Client: What surface does my antibody Fv cover on this HTH gntR-type domain-containing protein from Micromonosporaceae?

Target: MAKSKTQSLIDDISTQIASGRLKPGDRLPSTAELREQYGVSITVVRNAVQWLKAKGLVEGLSGVGVFVVEHGEPPSS

Starting Fv: VH: QVQLQQSGAELMKPGASVKISCKATGYDFIFSLLEWVKQRPGHGLEWIGEIDDENGETHYNEKFKGKATFTADKSSNTAYMQLSSLTSEDSAVYYCARRVYENGKRQTYWGQGTSVTVSS VL: DIKMTQSPSSMYASLGERVTITCKASQDISNLVNWFQQKPGKSPKTLIYRASNLEDGVPSRFSGSGSGQDYSLTISSLEYEDMGIYYCLQANYLPKTFGSGTKLEIK

Backbone model:
């Protein structure tokens, strides 16, 4: 089954958080790093990060970056 | 196995347009950006730009805006670059490239190159 | 545009020799440097991404290092098949920009 680029990026980052490869408090790679690593457009990166924020997996610190939430667990809906 | 197959060499007159294709095979579906690179003898490599064949988003090197136009047909896994108003400066080998990131590993696939020759 | 100053422009080296090629960016590019090999009449082959990561299938004698503005590609023990032209590319800023290349020949 083909996934969208956005969903694929979300799933990979979510898996890294769930497995502990990205730890609570870790900075996510920058937009440029994510775009280059995954071969995706800036729109894809923006949408994926926005989804991760909405699910409480990551949080932004204005002017600093995007970080894994200290609890490390996805919120229940 | 993944391959990028580019269309064949083109001999063109000044002022004409040419459309180069880049078809991905050996993949069920490719979502990575496709990038285009120009190589002229003695001038090294230049990044022309990129296209997201899923959503049509493009970014062009400013130097090539108005010269190059990217399109893609995701149903055939084929991307296209059209070069317009050809001059002798457009004579080059043009490469396409895609990145695959899977299972924590990255690999870049390059097309074989398409030679465009613009004669007077 | 980010200028990538690559050196040397050409070099001769012996089989088994350690070879180092450098690139300097005109500003900090946050380790987003790729390294490529191109043999005569062939497409480029990507060796290194994000300054130090080998792409799948690249021999372990290749390595990359650096940070900020200064980056290098190292071949730990030169083999005959390593002859060709090597390029760096910065990918932190658009447009992506290549170094001018280093021609590596075996003496």
């Amino acid at each position: 089954m083909a996934k969208s680029k956005t969903q694929s990026l979300i799933d990979d980052i979510s898996t890294q958080i769930a497995s502990g490869r990205l730890k609570p408090g870790d900075r996510l790679p920058s937009t440029a790093e994510l775009r280059e690593q995954y071969g995706v457009s800036i729109t894809v990166v923006r949408n994926a990060v926005q989804w991760l924020k909405a699910k409480g997996l990551v949080e932004g610190l204005s002017g600093v970056g995007v970080f894994v939430v200290e609890h490390g667990e996805p919120p229940s809906s | 196995q993944v391959q990028l197959q580019q269309s064949g060499a083109e001999l063109m007159k000044p002022g004409a347009s040419v459309k180069i294709s880049c078809k991905a095979t050996g993949y069920d579906f490719i979502f990575s950006l496709l990038e285009w690179v120009k190589q002229r003898p003695g001038h090294g490599l230049e990044w022309i730009g990129e296209i997201d064949d899923e959503n049509g988003e493009t970014h062009y090197n400013e130097k090539f805006k108005g010269k190059a136009t990217f399109t893609a047909d995701k149903s055939s896994n084929t991307a296209y670059m059209q070069l317009s108003s050809l001059t002798s400066e457009d004579s080059a080998v043009y490469y396409c490239a895609r990145r695959v990131y899977e299972n924590g590993k990255r690999q870049t696939y390059w097309g074989q190159g398409t030679s465009v020759t613009v004669s007077s | 545009d980010i200028k990538m100053t690559q050196s040397p422009s050409s070099m001769y080296a012996s089989l088994g020799e350690r070879v180092t090629i450098t690139c300097k960016a005109s500003q900090d590019i946050s380790n987003l440097v790729n390294w490529f090999q191109q043999k005569p009449g062939k497409s480029p082959k990507t060796l290194i991404y994000r300054a130090s990561n080998l792409e799948d299938g690249v021999p372990s004698r290749f390595s990359g290092s650096g940070s900020g503005q200064d980056y290098s590609l190292t071949i730990s023990s030169l083999e005959y098949e390593d002859m060709g032209i090597y390029y760096c590319l910065q990918a932190n800023y658009l447009p992506k920009t290549f170094g001018s290349g280093t021609k590596l020949e075996i003496k």

Consultant: It covers a largely helical patch: the stretch from A32 to T43, including a short loop at G39 to S41, and the region around K5. Numbering is sequential along each chain, and residues without a VH or VL label belong to the target. Every structure and effect on binding here comes from a computer model's assessment of the interface, not from measurement.

Client: Would VH E54I, in CDR-H2, hurt the binder's grip?

Consultant: Yes, it is predicted to weaken binding. The glutamate lies against S4 and K5 and hydrogen-bonds to the K5 backbone. Isoleucine cannot make that bond and only grazes K5. VL L94 also loses contact with R35.

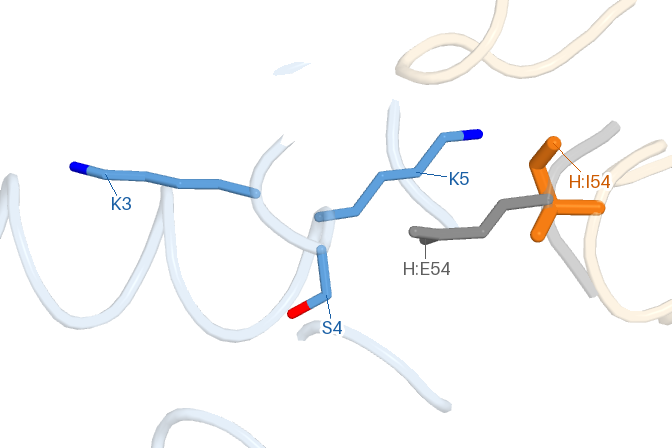
VH E54I, with the old side chain gray, the new one orange and target K3, S4 and K5 blue. Here and below, any dashes link polar atoms that lie close in one sampled model; the description keeps to bonds found in a majority of the models.

Client: Does VH L33I with VH R99K improve affinity?

Consultant: No, predicted affinity is steady, so the starting design remains the current lead. Isoleucine preserves the backbone bond with G39 and the packing along G39 to S41. Lysine gives up arginine's bond to the E36 backbone but keeps the salt bridge.

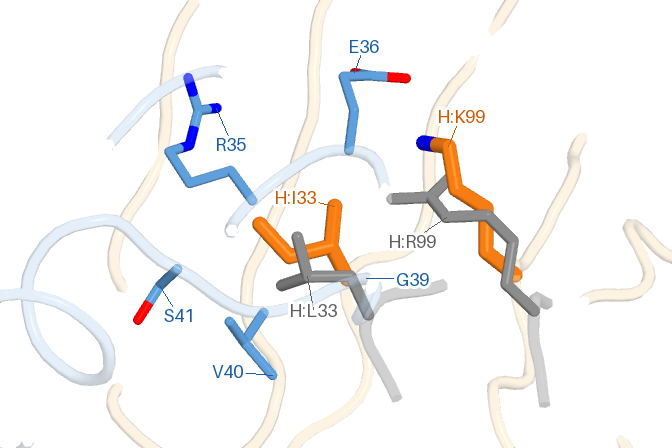
VH L33I and VH R99K with target R35, E36 and G39 to S41.

Client: My colleague thinks VH L33P with VH D52N binds more poorly. Is that true?

Consultant: Yes, far more poorly in the prediction, with no reliable bound arrangement to inspect. Proline lacks a backbone NH and may disrupt the pairing with G39, while asparagine removes the charge behind a salt bridge to K5. Either could be responsible.

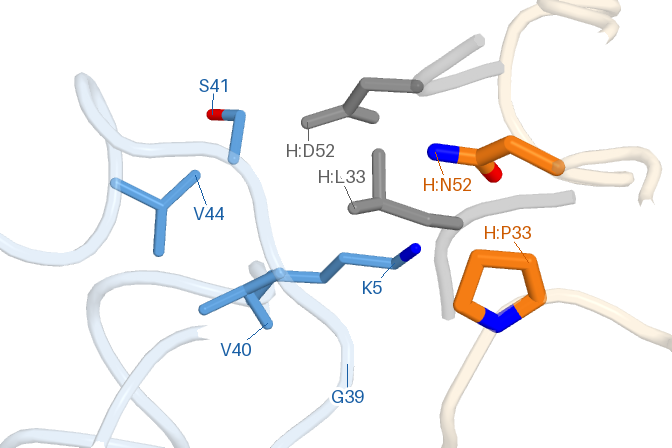
VH L33P and VH D52N with target K5, G39 to S41 and V44.

Client: Would VH E54Q loosen the hold on the target?

Consultant: Yes, binding is expected to weaken. Glutamine is about glutamate's size, yet it loses the K5 backbone bond and only brushes S4 and K5. Both neutral replacements fall short, suggesting that negative charge matters beside this lysine.

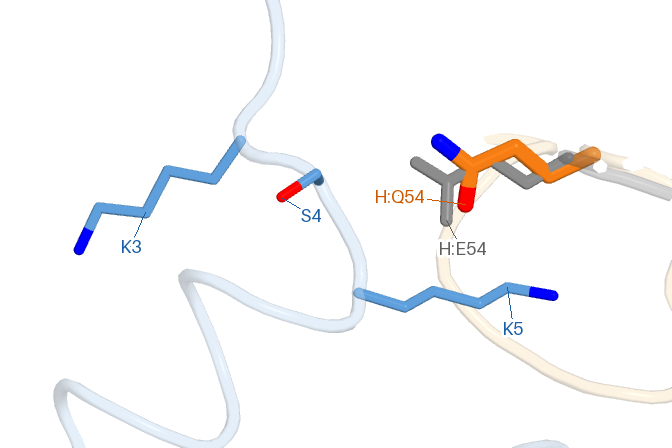
VH E54Q with target K3, S4 and K5.

Client: Can you tell me whether VL L32H with VL K96H raises affinity?

Consultant: Computed affinity drops. In CDR-L1, VL H32 keeps leucine's contacts with E33 and E36 but loses A32. In CDR-L3, VL H96, probably uncharged, removes a positive charge near R35 but also the salt bridge to E36. New packing of VH F31 against S8, L9 and Y38 apparently cannot compensate.

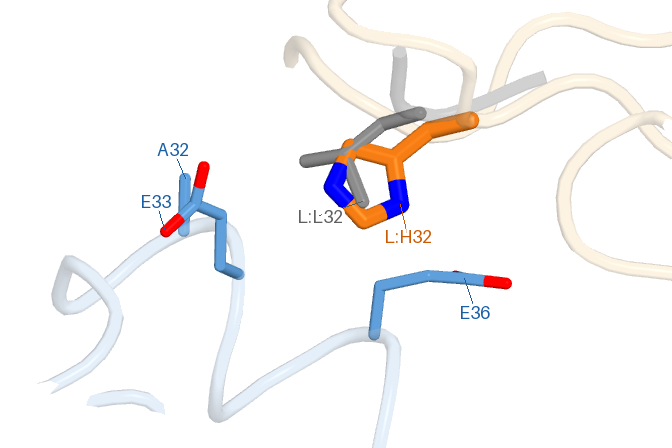
VL L32H with target A32, E33 and E36.

Client: Is the VH F29K variant a poorer binder than the current lead?

Consultant: No, modelled binding is comparable. Neither residue at this CDR-H1 position touches the target consistently. Elsewhere, VH E57 gains a bond to the T43 backbone and VH Y101 loses its packing against Q37. The mutation is not kept.

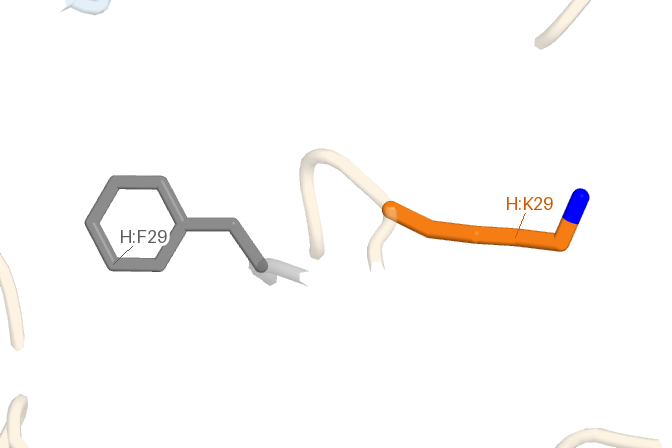
VH F29K, with the old binder laid onto the new pose and no target residue close enough to draw.

Client: Would VH D52Q with VH Y101H hurt binding?

Consultant: Yes, the predicted grip weakens. Glutamine reaches V44 and the S41 backbone but abandons aspartate's salt bridge with K5. Histidine retains tyrosine's packing against Q37 and Y38 and adds a hydrogen bond to Q37. The lost salt bridge is a plausible cause, though neither mutation is tested alone.

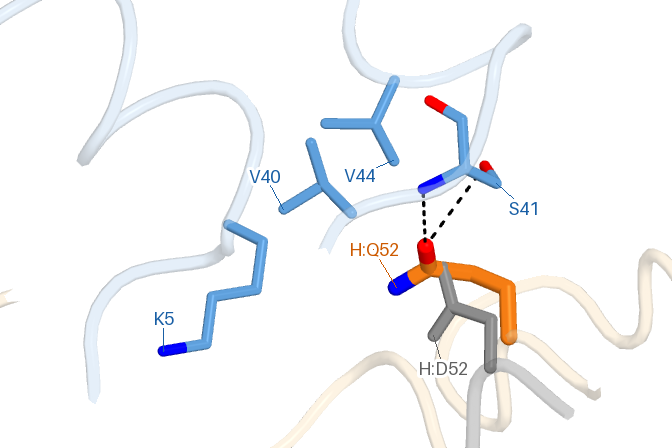
VH D52Q with target K5, V40, S41 and V44.

Client: Does VH Y101R, in CDR-H3, improve affinity?

Consultant: No, predicted affinity falls. Arginine forms a salt bridge with D12 and still meets Y38, but lets go of Q37. A ring resting across both residues seems more useful than a flexible chain reaching for a new charge.

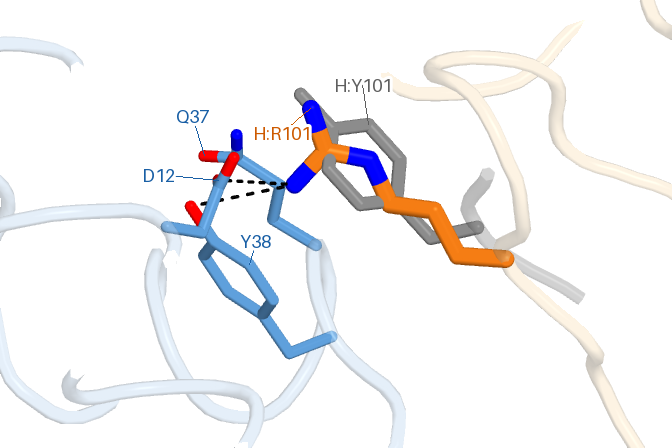
VH Y101R with target D12, Q37 and Y38.

Client: My colleague expects poorer binding from VH F31D with VL A91N. Do you agree?

Consultant: Yes, the computed loss is large, and no dependable pose emerges. In the current lead, the VH F31 backbone bonds to K5, while VL A91 bonds through its backbone to R35 and sits against E36. Asparagine might crowd that spot, or aspartate might unsettle CDR-H1, but both ideas are conjecture.

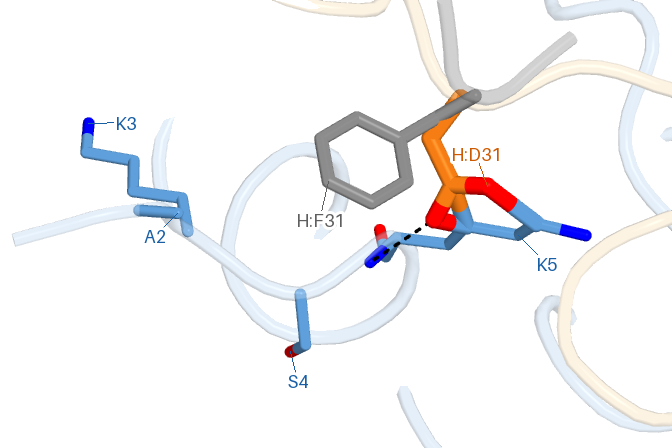
VH F31D with target A2 to K5.

Client: Would VH R106T with VL E55A weaken the grip?

Consultant: No, it is predicted to improve it, and this becomes the current lead. Threonine trades arginine's salt bridge and backbone bond at E36 for a bond to the Q37 backbone. VL R50 loses its bond to Q37, and VH F31 settles against S8, L9 and Y38. VL position 55 has no lasting contact either way. The smaller threonine may let the loops seat better, but the credit belongs to the pair.

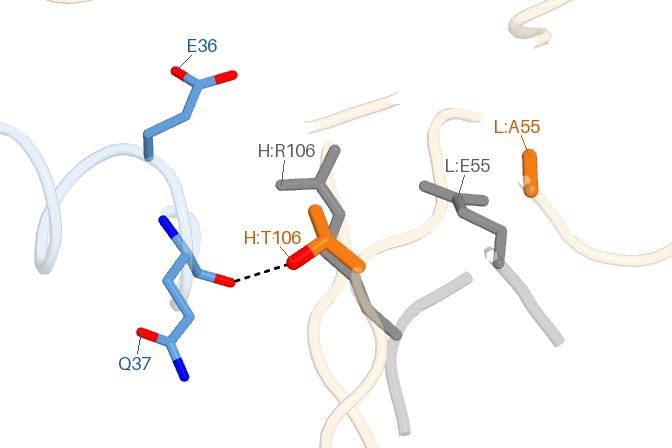
VH R106T and VL E55A with target E36 and Q37.

Client: Does adding VH E102V increase affinity?

Consultant: No, expected affinity holds steady, and the mutation is left out. Neither glutamate nor valine engages the target steadily from this CDR-H3 position, which probably explains why losing the charge matters little.

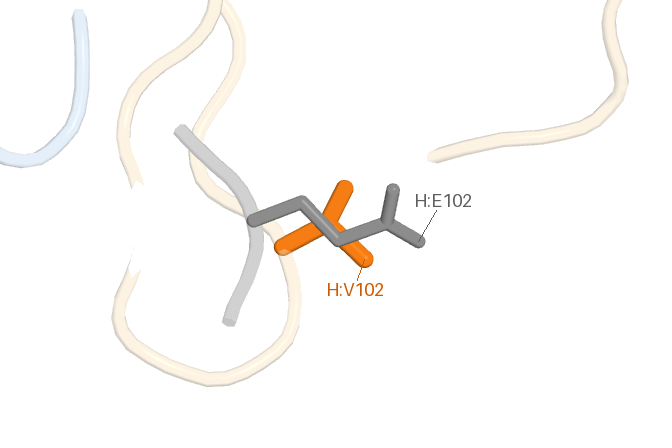
VH E102V, with no target residue close enough to draw.

Client: Is it true that VH F31L with VH Y101F binds less well than the current lead?

Consultant: No, predicted binding is similar, so the current lead stays. Leucine loses the packing against S8, L9, Y38 and V40, though its backbone takes over a bond to K5 from VH S32. VH F101 still covers Q37 and Y38, suggesting tyrosine's hydroxyl is dispensable. The contacts do not fully explain why the lost packing costs so little.

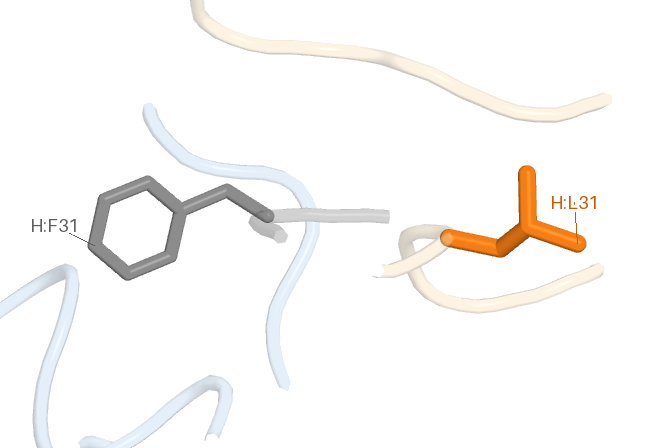
VH F31L, with the old binder laid onto the new pose and no target residue near enough to show.

Client: Would VH V100T with VH T108R hurt the hold on the target?

Consultant: No, modelled binding improves, and both mutations carry forward. Neither old residue has a stable target contact. Now VH T100 lightly touches Q37 and Y38, VH R108 forms a salt bridge with E36, and VH R99 gains contact with G39. The new charge pair is the likeliest contributor, although no variant isolates it.

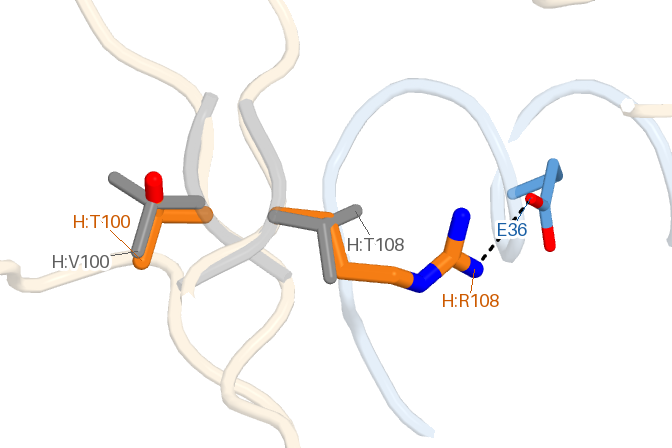
VH V100T and VH T108R with target E36.

Client: Does VH R99L improve affinity?

Consultant: Yes, predicted affinity rises, making this the current lead. Leucine keeps the packing against E36 and G39 while shedding arginine's salt bridge to E36 and its bonds to the R35 and E36 backbones. VH T106 and VL R50 gain packing against Q37, though VL L32 leaves E36. With VH R108 and VL K96 already pairing with E36, another positive charge may be surplus, and leucine is cheaper to bury.

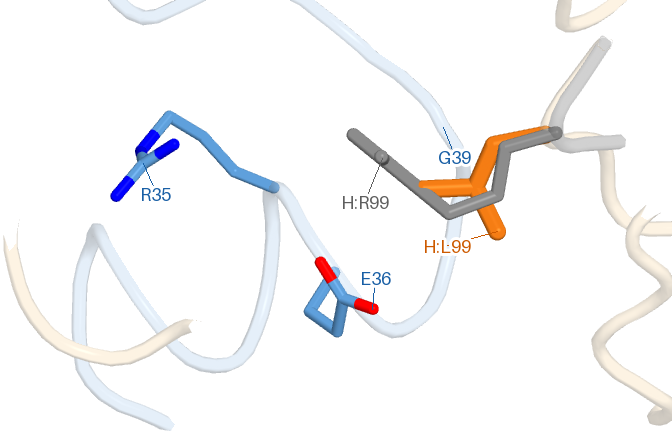
VH R99L with target R35, E36 and G39.

Client: My colleague suspects VH L33G with VL K96D binds more poorly. What is your opinion?

Consultant: The prediction agrees, by a wide margin, and offers no trustworthy pose. Glycine removes the side chain lying along G39 to S41, and aspartate replaces a partner of E36 with a like charge. Either could plausibly undo the interface.

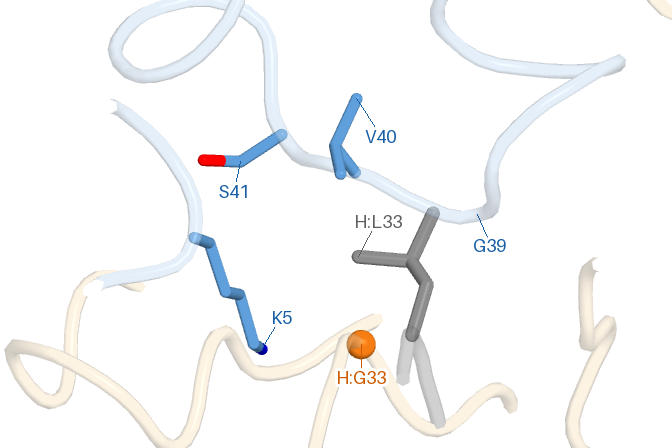
VH L33G, laid onto the earlier design's pose, with target K5 and G39 to S41.

Client: Would VH R108H with VL K96F hurt the grip?

Consultant: Yes, binding is expected to weaken greatly. Both salt bridges to E36 vanish: histidine makes no steady contact, and phenylalanine only skims R35 and E36. VH E35 also ends up near E36, so that acid probably faces repulsion with little to offset it.

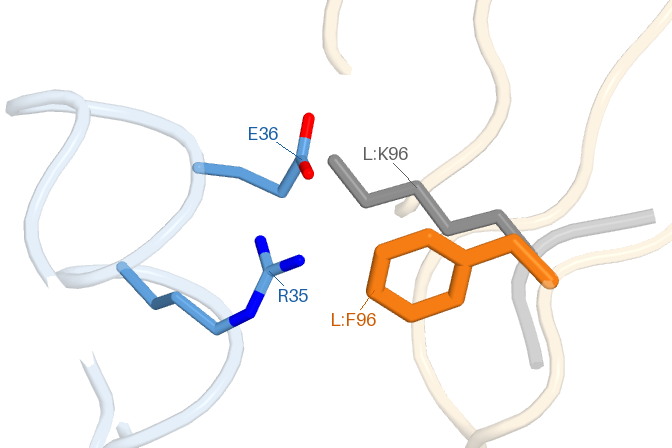
VL K96F with target R35 and E36.

Client: Which design comes out best overall?

Consultant: The one carrying VH R99L, VH V100T, VH R106T, VH T108R and VL E55A. It is predicted to bind far better than the start, with a confidently modelled interface.

Final Fv: VH: QVQLQQSGAELMKPGASVKISCKATGYDFIFSLLEWVKQRPGHGLEWIGEIDDENGETHYNEKFKGKATFTADKSSNTAYMQLSSLTSEDSAVYYCARLTYENGKTQRYWGQGTSVTVSS VL: DIKMTQSPSSMYASLGERVTITCKASQDISNLVNWFQQKPGKSPKTLIYRASNLADGVPSRFSGSGSGQDYSLTISSLEYEDMGIYYCLQANYLPKTFGSGTKLEIK

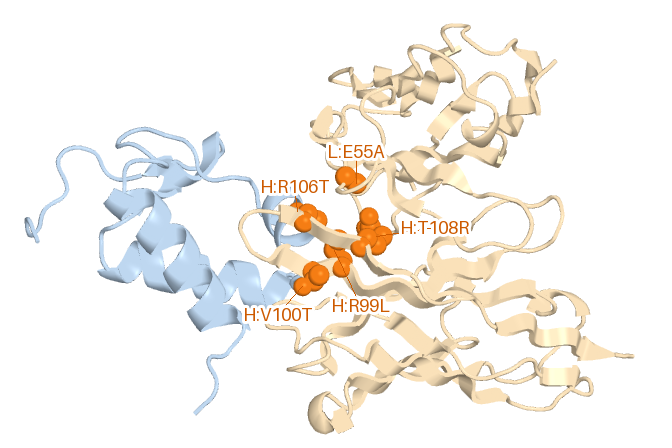
The whole final complex, with the target pale blue, the binder pale orange and side chains that differ from the start as orange spheres.

Client: So what does this target want from a binder?

Consultant: The predictions favor acids around K5: VH D52 and VH D53 for salt bridges, and VH E54 for its backbone. Around E36 they favor positive partners at VH R108 and VL K96, supported by a hydrogen bond from VL N34. With those present, leucine suits VH position 99 better than arginine.

Between these charged sites, the G39 to S41 loop takes leucine or isoleucine at VH position 33, while VH E57 bonds to S41 and T43. Q37 and Y38 favor an aromatic ring at VH position 101, with the small, polar VH T106 alongside. VH positions 29 and 102 appear tolerant.

The predictions argue against neutralizing the acids near K5 or stripping E36 of its positive partners. Proline or glycine at VH position 33, aspartate at VH position 31 and asparagine at VL position 91 also look risky, though each appears only alongside another mutation.